The target is a PRD domain-containing protein from Bacillales: MDTLLERLEILEKSNVITENAKAICSKVIEQFVDEENASRYSMLITHLAMAVTRIERNETVYSPPDIIMNEVYLSSHFPAAVEKVAMIEKWMNGNFPEEERKFLYMHFVNVLSKP

The starting binder is an antibody Fv: VH: EVQLLESGGRLVQPGGSLTLSCAASGFHIIPYVMSWLRQAPGKGLEWVSGISDEDDDTYYAASVKGRFTISRDNSKNTLYLQMNSLTADDTAVYYCAKAAFDFIPASPFEYWGQGTLVTVSS VL: DIQMTQSPSTLSASVGDRVNITCRASQSVLSDLAWYQQKPGKAPKFLMYKASTLQTGVPSRFSGSGSGTEFTLTISSLQPDDFATYYCQHSYSLPLTFGQGTKVEIK

Computed backbone of the complex, before any changes:
């Protein structure tokens, strides 16, 4: 829990992410993360912070490889991943580009697949 | 302005060791997969090694596995390649590169350094 | 490992020519293929990924096509800045492998 927030603080102080990206990620931590699952969320939280920042800075966004997305779409956790991303979009009052949604689906499937 | 600057390339004898470094500026390496690639003189490109984010998952081409070690120092924004048991087949310009995709080791390479020459010869 | 084979190895062309470079994979890589341009003494420059998606700043005379095992890089009207060596690279799985390169030379 504190490790995720410390990482966000370091990234924001280094100007890697924006204040808004840190705020959105802090809300995701509050809603989805507990002491048991915190370590599983490290990559997801970092990627989400970067995705929000790229959008705000009008930076290049990439689509993930097809091989990865084929596996993501076939996962039994994919419907839950879609729901999680939709919740974040509501909190942002905005939508991710499809490229960034795909990366977030990948990360949520990974998190939800772990015991 | 993103920049990657490799250093440490020099002439070494077969069986020798060498450490390359890559200083990144204009971005922070923390969220990115960083990689080493090489190009033997007059030859094509070869992927050598990659390292993912702060979890330090490492990946190696079969030709270097067990001999080379990739590492990173996030506080110095710097990537390293320790090369041991060098042979003439390791002679190349070595490039540091930033993968285009966050956290995905199988990726194209968005930014490249200018390279540093390693020569392995008696 | 997936072997990438480019053809031709060398291509002679004049400014204004249409140039096609072919890349073949030893097994399907879906559309997970990138193209790079490299000039002598310089690092490769990232041109496009996913077979056909141009990197920001790449001129529109560059285009890519193909999927599975066969891919083509096209330069619709060759310019003086385009004389270089071109490499394909799959991003399907590790190890990442490159084609051997296609050198585009002035005729």
């Amino acid at each position: 829990m504190d490790t995720l927030l410390e990482r966000l603080e370091i990234l924001e102080k280094s100007n890697v992410i924006t204040e808004n990206a840190k705020a959105i990620c802090s809300k995701v931590i509050e809603q989805f993360v507990d002491e048991e699952n915190a370590s599983r969320y490290s990559m997801l939280i970092t990627h989400l912070a970067m995705a929000v920042t790229r959008i705000e800075r009008n930076e290049t966004v990439y689509s993930p490889p097809d091989i990865i997305m084929n596996e993501v779409y076939l996962s039994s956790h994919f419907p839950a991943a879609v729901e999680k991303v939709a919740m974040i979009e509501k909190w942002m009052n905005g939508n991710f580009p499809e490229e960034e949604r795909k990366f977030l689906y990948m990360h949520f499937v990974n998190v939800l697949s772990k015991p | 302005e993103v920049q990657l600057l490799e250093s440490g390339g020099r002439l070494v004898q077969p069986g020798g060791s060498l450490t390359l470094s890559c200083a990144a500026s204009g971005f922070h390496i923390i969220p990115y997969v960083m990689s080493w690639l090489r190009q033997a003189p007059g030859k094509g490109l070869e992927w050598v090694s990659g390292i993912s984010d702060e979890d330090d998952d490492t990946y190696y081409a079969a030709s270097v596995k067990g001999r080379f070690t990739i590492s990173r120092d996030n506080s110095k924004n710097t990537l390293y390649l320790q090369m041991n048991s060098l042979t003439a087949d390791d002679t190349a310009v070595y490039y540091c590169a930033k993968a285009a995709f966050d956290f995905i080791p199988a990726s194209p390479f968005e930014y490249w350094g200018q390279g540093t020459l390693v020569t392995v010869s008696s | 490992d997936i072997q990438m084979t480019q053809s031709p190895s060398t291509l002679s062309a004049s400014v204004g020519d249409r140039v096609n470079i072919t890349c073949r994979a030893s097994q399907s890589v879906l559309s997970d293929l990138a193209w790079y341009q490299q000039k002598p003494g310089k690092a490769p420059k990232f041109l496009m990924y996913k077979a056909s998606t141009l990197q920001t700043g790449v001129p529109s005379r560059f285009s890519g096509s193909g999927s599975g095992t066969e891919f083509t890089l096209t330069i619709s009207s060759l310019q003086p800045d385009d004389f270089a060596t071109y490499y394909c690279q799959h991003s399907y799985s590790l190890p990442l492998t490159f084609g051997q390169g296609t050198k585009v030379e002035i005729k």

The site combines helical surfaces with a loop carrying Y62, S63, P64 and P65, which leads into D66 and I67. The binder's heavy chain (HC) meets both the helices and this loop, while its light chain (LC) lies along the stretch from T60 to I67. Binder residues are marked HC or LC and numbered sequentially along each chain; unmarked residues belong to the target. All structures and binding effects described here are computed predictions, not measurements.

Step 1 mutates I to L at position 30 of the HC, in CDR-H1, where isoleucine rests against L11. The variant ranks about level with the starting design, which remains the baseline, the best design so far. Leucine contacts R7 instead, apparently trading one contact for another of similar value.

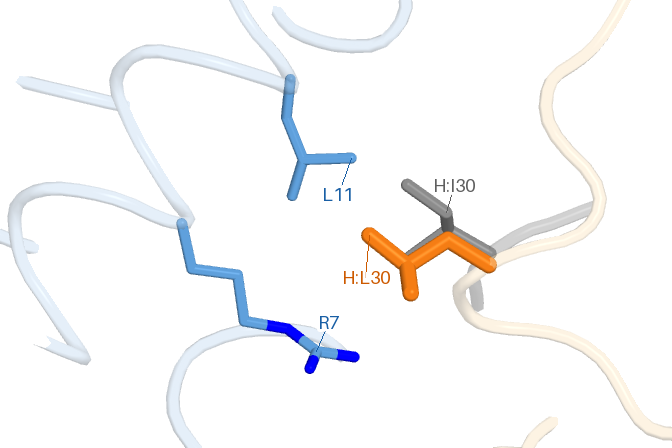
I to L at HC position 30 near R7 and L11, with the old side chain gray, the new one orange and target residues blue. These views use one predicted model apiece and draw its polar contacts as dashes; the text counts only contacts that most of the models share.

Step 2 makes two LC mutations in CDR-L2, K to Y at position 50 and Q to N at position 55. The lysine touches S63, hydrogen-bonds to the P64 backbone and forms a salt bridge with D66; the glutamine contacts and hydrogen-bonds to Y62. The pair comes out far behind in the prediction. No reliable binding pose emerges; lost polar contacts are a plausible cause, but neither mutation can be singled out.

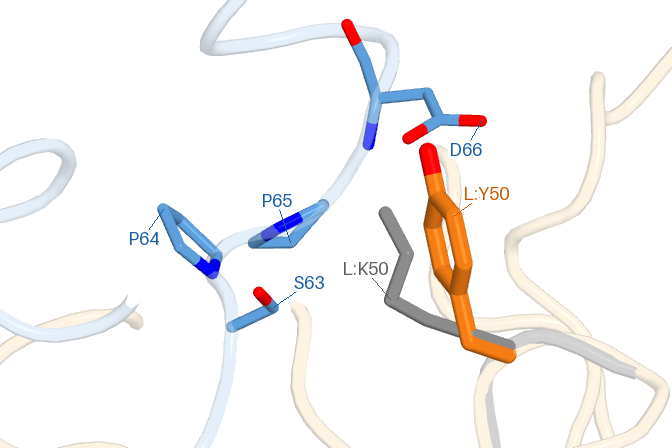
K to Y at LC position 50, overlaid on the baseline pose beside S63, P64, P65 and D66.

Step 3 changes F to Y at position 101 and D to P at position 102 of the HC, in CDR-H3. The phenylalanine lies against Y62, P65 and target F103, while the aspartate contacts and hydrogen-bonds to H47 and pairs with the charge of R54. This variant ranks higher and becomes the baseline. HC Y101 covers Y62, P64 and P65, HC P102 meets H47 and target F103, and LC Y49 and LC K50 gain contacts with the target loop. Proline may stiffen CDR-H3 enough to offset the lost salt bridge, although the gain belongs to the pair.

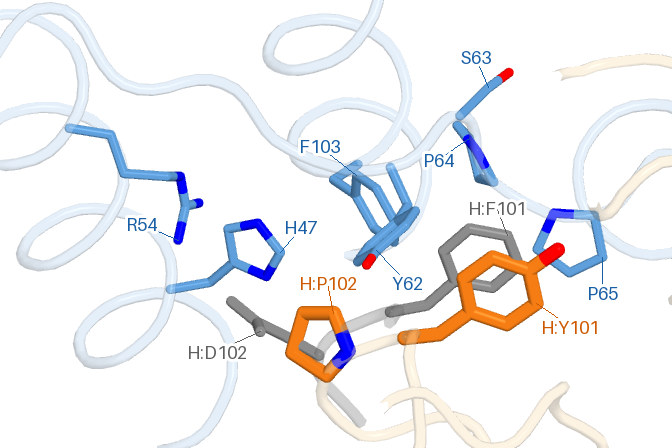
F to Y at HC position 101 and D to P at HC position 102, with target H47, R54, Y62 through P65, and F103.

Step 4 combines A to G at position 100 of the HC with D to A at position 32 of the LC. HC A100, in CDR-H3, touches Y62; LC D32, in CDR-L1, contacts P65 and D66 and hydrogen-bonds to the backbone of D66 and I67. The result ranks far lower. The binder cannot be placed with confidence, perhaps because those hydrogen bonds disappear, glycine loosens CDR-H3, or both.

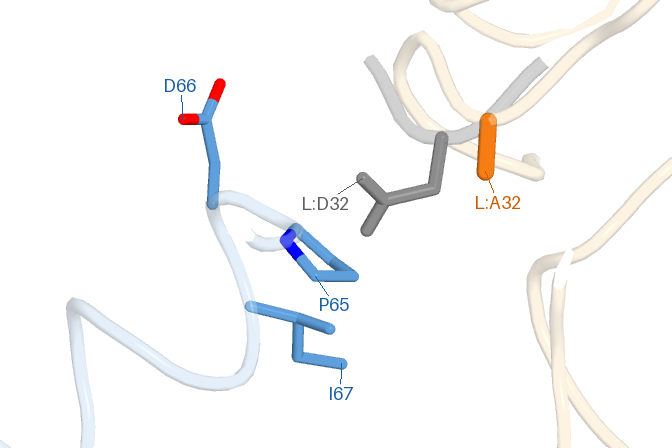
D to A at LC position 32, beside P65, D66 and I67.

Step 5 mutates P to V at position 102 of the HC and L to K at position 30 of the LC. The proline contacts H47 and target F103, and the leucine, in CDR-L1, lies against D66 and I67. The prediction puts this pair far behind. Its pose is uncertain, so contacts cannot distinguish the cost of losing a rigid proline from that of replacing a hydrophobic side chain with a charged one.

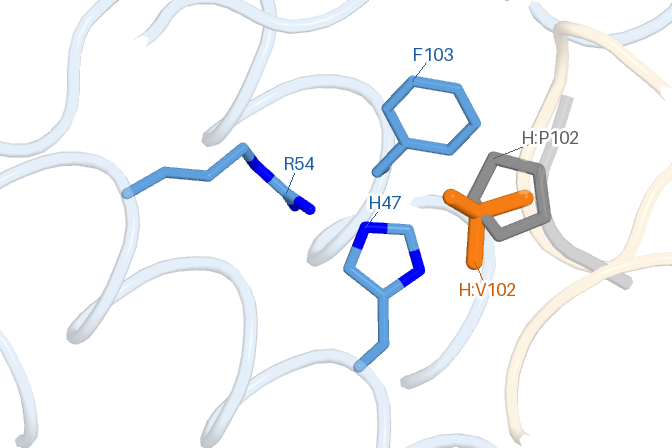
P to V at HC position 102, with target H47, R54 and F103.

Step 6 changes Y to W at position 49 of the LC, a framework residue that contacts Y62 and S63 and hydrogen-bonds to the S63 backbone. It ranks lower. Tryptophan keeps the packing but loses the hydrogen bond, and neighboring LC K50 gives up its bond to S63 and its packing against P64. The larger ring probably fits this polar arrangement less well.

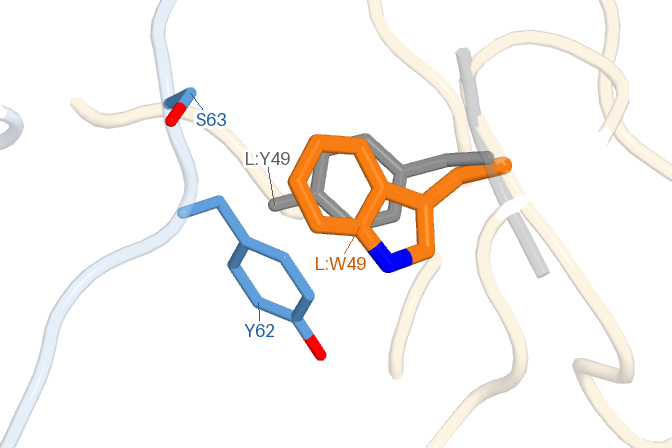
Y to W at LC position 49, beside Y62 and S63.

Step 7 mutates L to N at position 30 of the LC, replacing the leucine that leans on D66 and I67. The variant comes out far behind in the prediction. Asparagine only grazes I67, and LC D32 loses its P65 contact and its bond to the D66 backbone. Leucine thus seems both to cover I67 and to help position LC D32.

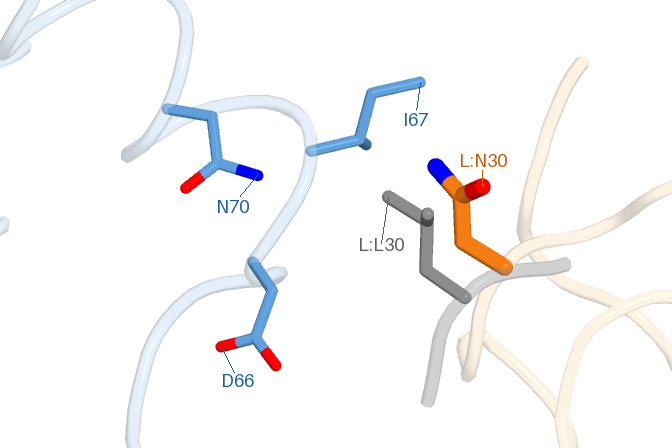
L to N at LC position 30, with D66, I67 and N70.

Step 8 pairs H to V at position 28 of the HC, in CDR-H1, with Y to D at position 92 of the LC, in CDR-L3. The old residues touch V16 and I67, respectively. The ranking is essentially unchanged, and neither mutation is kept. Valine still meets V16, aspartate scarcely reaches I67, and the contacts of HC I30 with L11 and HC Y101 with P64 lapse. These contacts may matter little, unless opposing effects cancel.

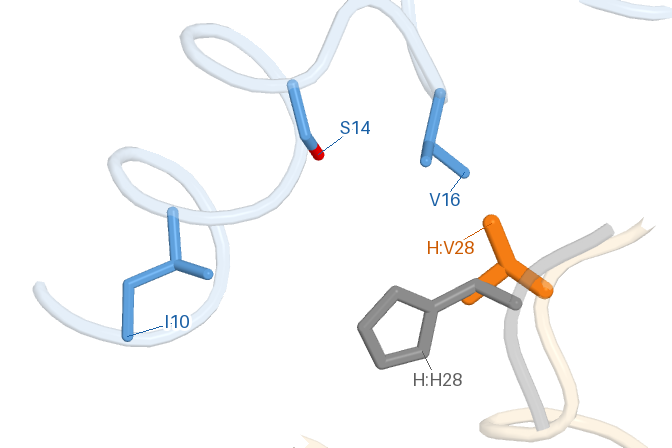
H to V at HC position 28, with I10, S14 and V16.

Step 9 changes D to M at position 32 of the LC, where aspartate contacts P65 and bonds to the backbone of D66 and I67, close to the negative charge of D66. This mutation ranks far lower. Methionine touches P65 and I67 but makes neither hydrogen bond, and LC Y49 also loses its bond to S63. The backbone bonds appear to outweigh any charge repulsion.

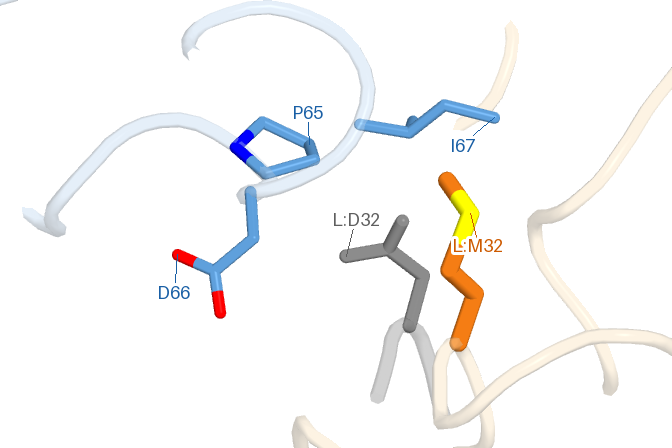
D to M at LC position 32, beside P65, D66 and I67.

Step 10 mutates S to D at position 91 of the LC, a CDR-L3 residue with no persistent target contact. It comes out behind in the prediction. Aspartate just brushes P65, while LC K50 loses its bond to S63 and its packing against P64. A charge is probably poorly accommodated beside the nonpolar proline ring.

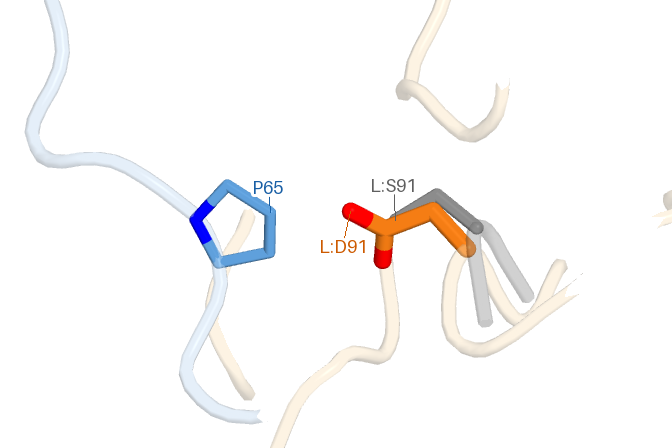
S to D at LC position 91, near P65.

Step 11 changes E to D at position 54 of the HC, in CDR-H2. In the current baseline, this glutamate hydrogen-bonds to S42 and touches M43. The two designs rank about equally, so glutamate stays. The shorter aspartate makes only a glancing contact with R7, suggesting that the lost interactions contribute little.

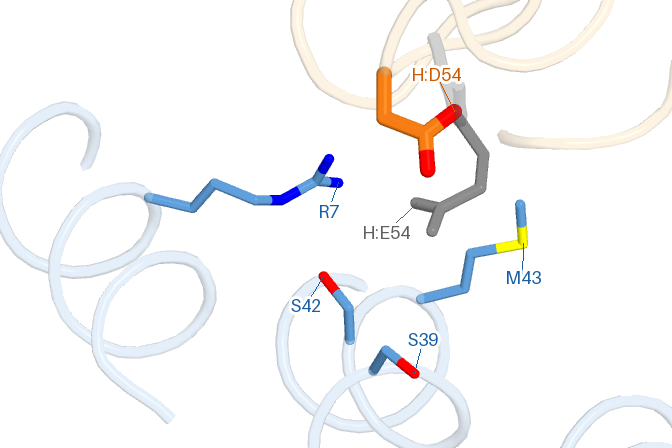
E to D at HC position 54, with R7, S39, S42 and M43.

Step 12 mutates I to V at position 104 of the HC, where CDR-H3 meets P65, I68 and M106. The variant is neither clearly ahead nor behind and is not kept. Valine retains I68 and M106 but not P65; new contacts from HC Y101 to target F103 and from HC P102 to V61 may compensate.

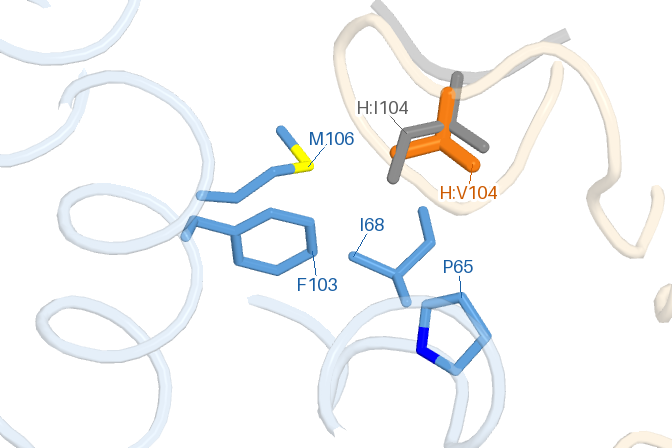
I to V at HC position 104, with target P65, I68, F103 and M106.

Step 13 changes A to L at position 100 of the HC, where alanine sits against Y62. The mutation comes out ahead in the prediction and joins the baseline. Leucine keeps the Y62 contact, while HC Y101 leaves Y62 and hydrogen-bonds to the S63 backbone. HC P31 gains T46 and HC Y32 gains M50, although HC P102 loses target F103 and LC F46 loses Y62. The larger aliphatic side chain probably covers the tyrosine ring better.

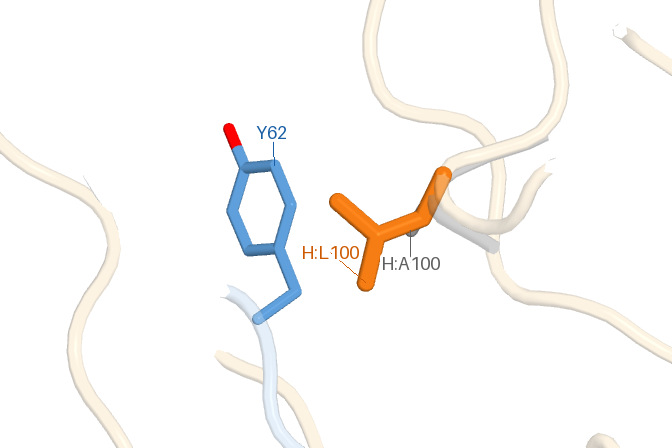
A to L at HC position 100, beside Y62.

Step 14 mutates S to F at position 91 of the LC, where serine still lacks a stable contact. The variant ranks higher and is carried forward. Phenylalanine settles against P65, and LC S31 gains a backbone hydrogen bond to D66, while packing of HC P31 on T46 and LC K50 on S63 is lost. Taken with step 10, this suggests that the space beside P65 suits a nonpolar ring better than an acidic group.

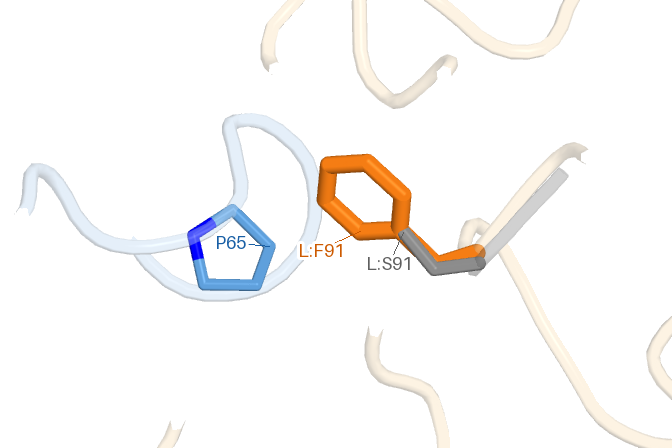
S to F at LC position 91, near P65.

Step 15 changes Y to F at position 49 of the LC, whose tyrosine contacts Y62 and S63 and bonds to the S63 backbone. It ranks lower than the baseline. Phenylalanine keeps only the Y62 contact. Because tryptophan also loses the hydrogen bond and falls behind, the tyrosine hydroxyl is the likely requirement.

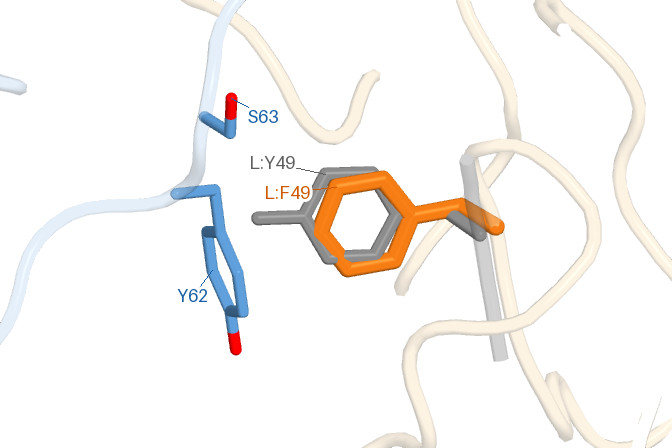
Y to F at LC position 49, beside Y62 and S63.

The best design is the baseline from step 14, which ranks far higher than the start and has a confidently predicted interface. Its HC carries A to L at position 100, F to Y at position 101 and D to P at position 102, and its LC carries S to F at position 91.

Its sequence is: VH: EVQLLESGGRLVQPGGSLTLSCAASGFHIIPYVMSWLRQAPGKGLEWVSGISDEDDDTYYAASVKGRFTISRDNSKNTLYLQMNSLTADDTAVYYCAKALYPFIPASPFEYWGQGTLVTVSS VL: DIQMTQSPSTLSASVGDRVNITCRASQSVLSDLAWYQQKPGKAPKFLMYKASTLQTGVPSRFSGSGSGTEFTLTISSLQPDDFATYYCQHFYSLPLTFGQGTKVEIK

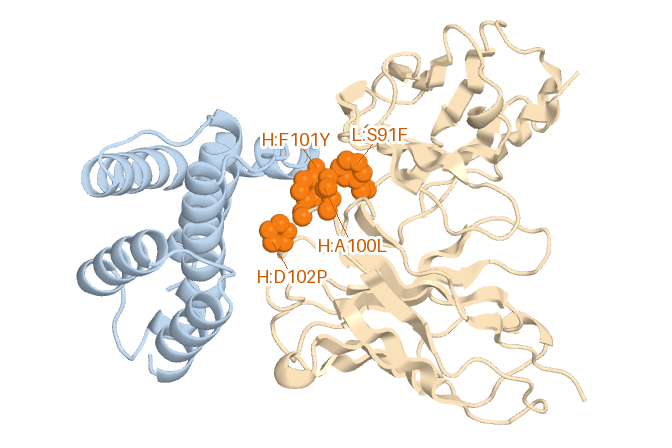
The final complex, with the target pale blue, the binder pale orange and the mutated side chains as orange spheres.

Overall, the predictions favor a binder that surrounds Y62 through I67 with nonpolar side chains while hydrogen-bonding to the backbone there. Packing is best served by leucine at HC 100 against Y62, phenylalanine at LC 91 against P65, leucine at LC 30 against I67, and the HC Y101 and HC P102 pair. The backbone bonds call for aspartate at LC 32 and tyrosine at LC 49. LC K50 and LC Q55 also appear worth keeping, though they are tested only together. The mutations tried at HC 28, 30, 54 and 104 and LC 92 make little difference. The predictions disfavor a polar replacement at LC 30, an acidic residue at LC 91, and giving up backbone hydrogen bonds for hydrophobic contact alone.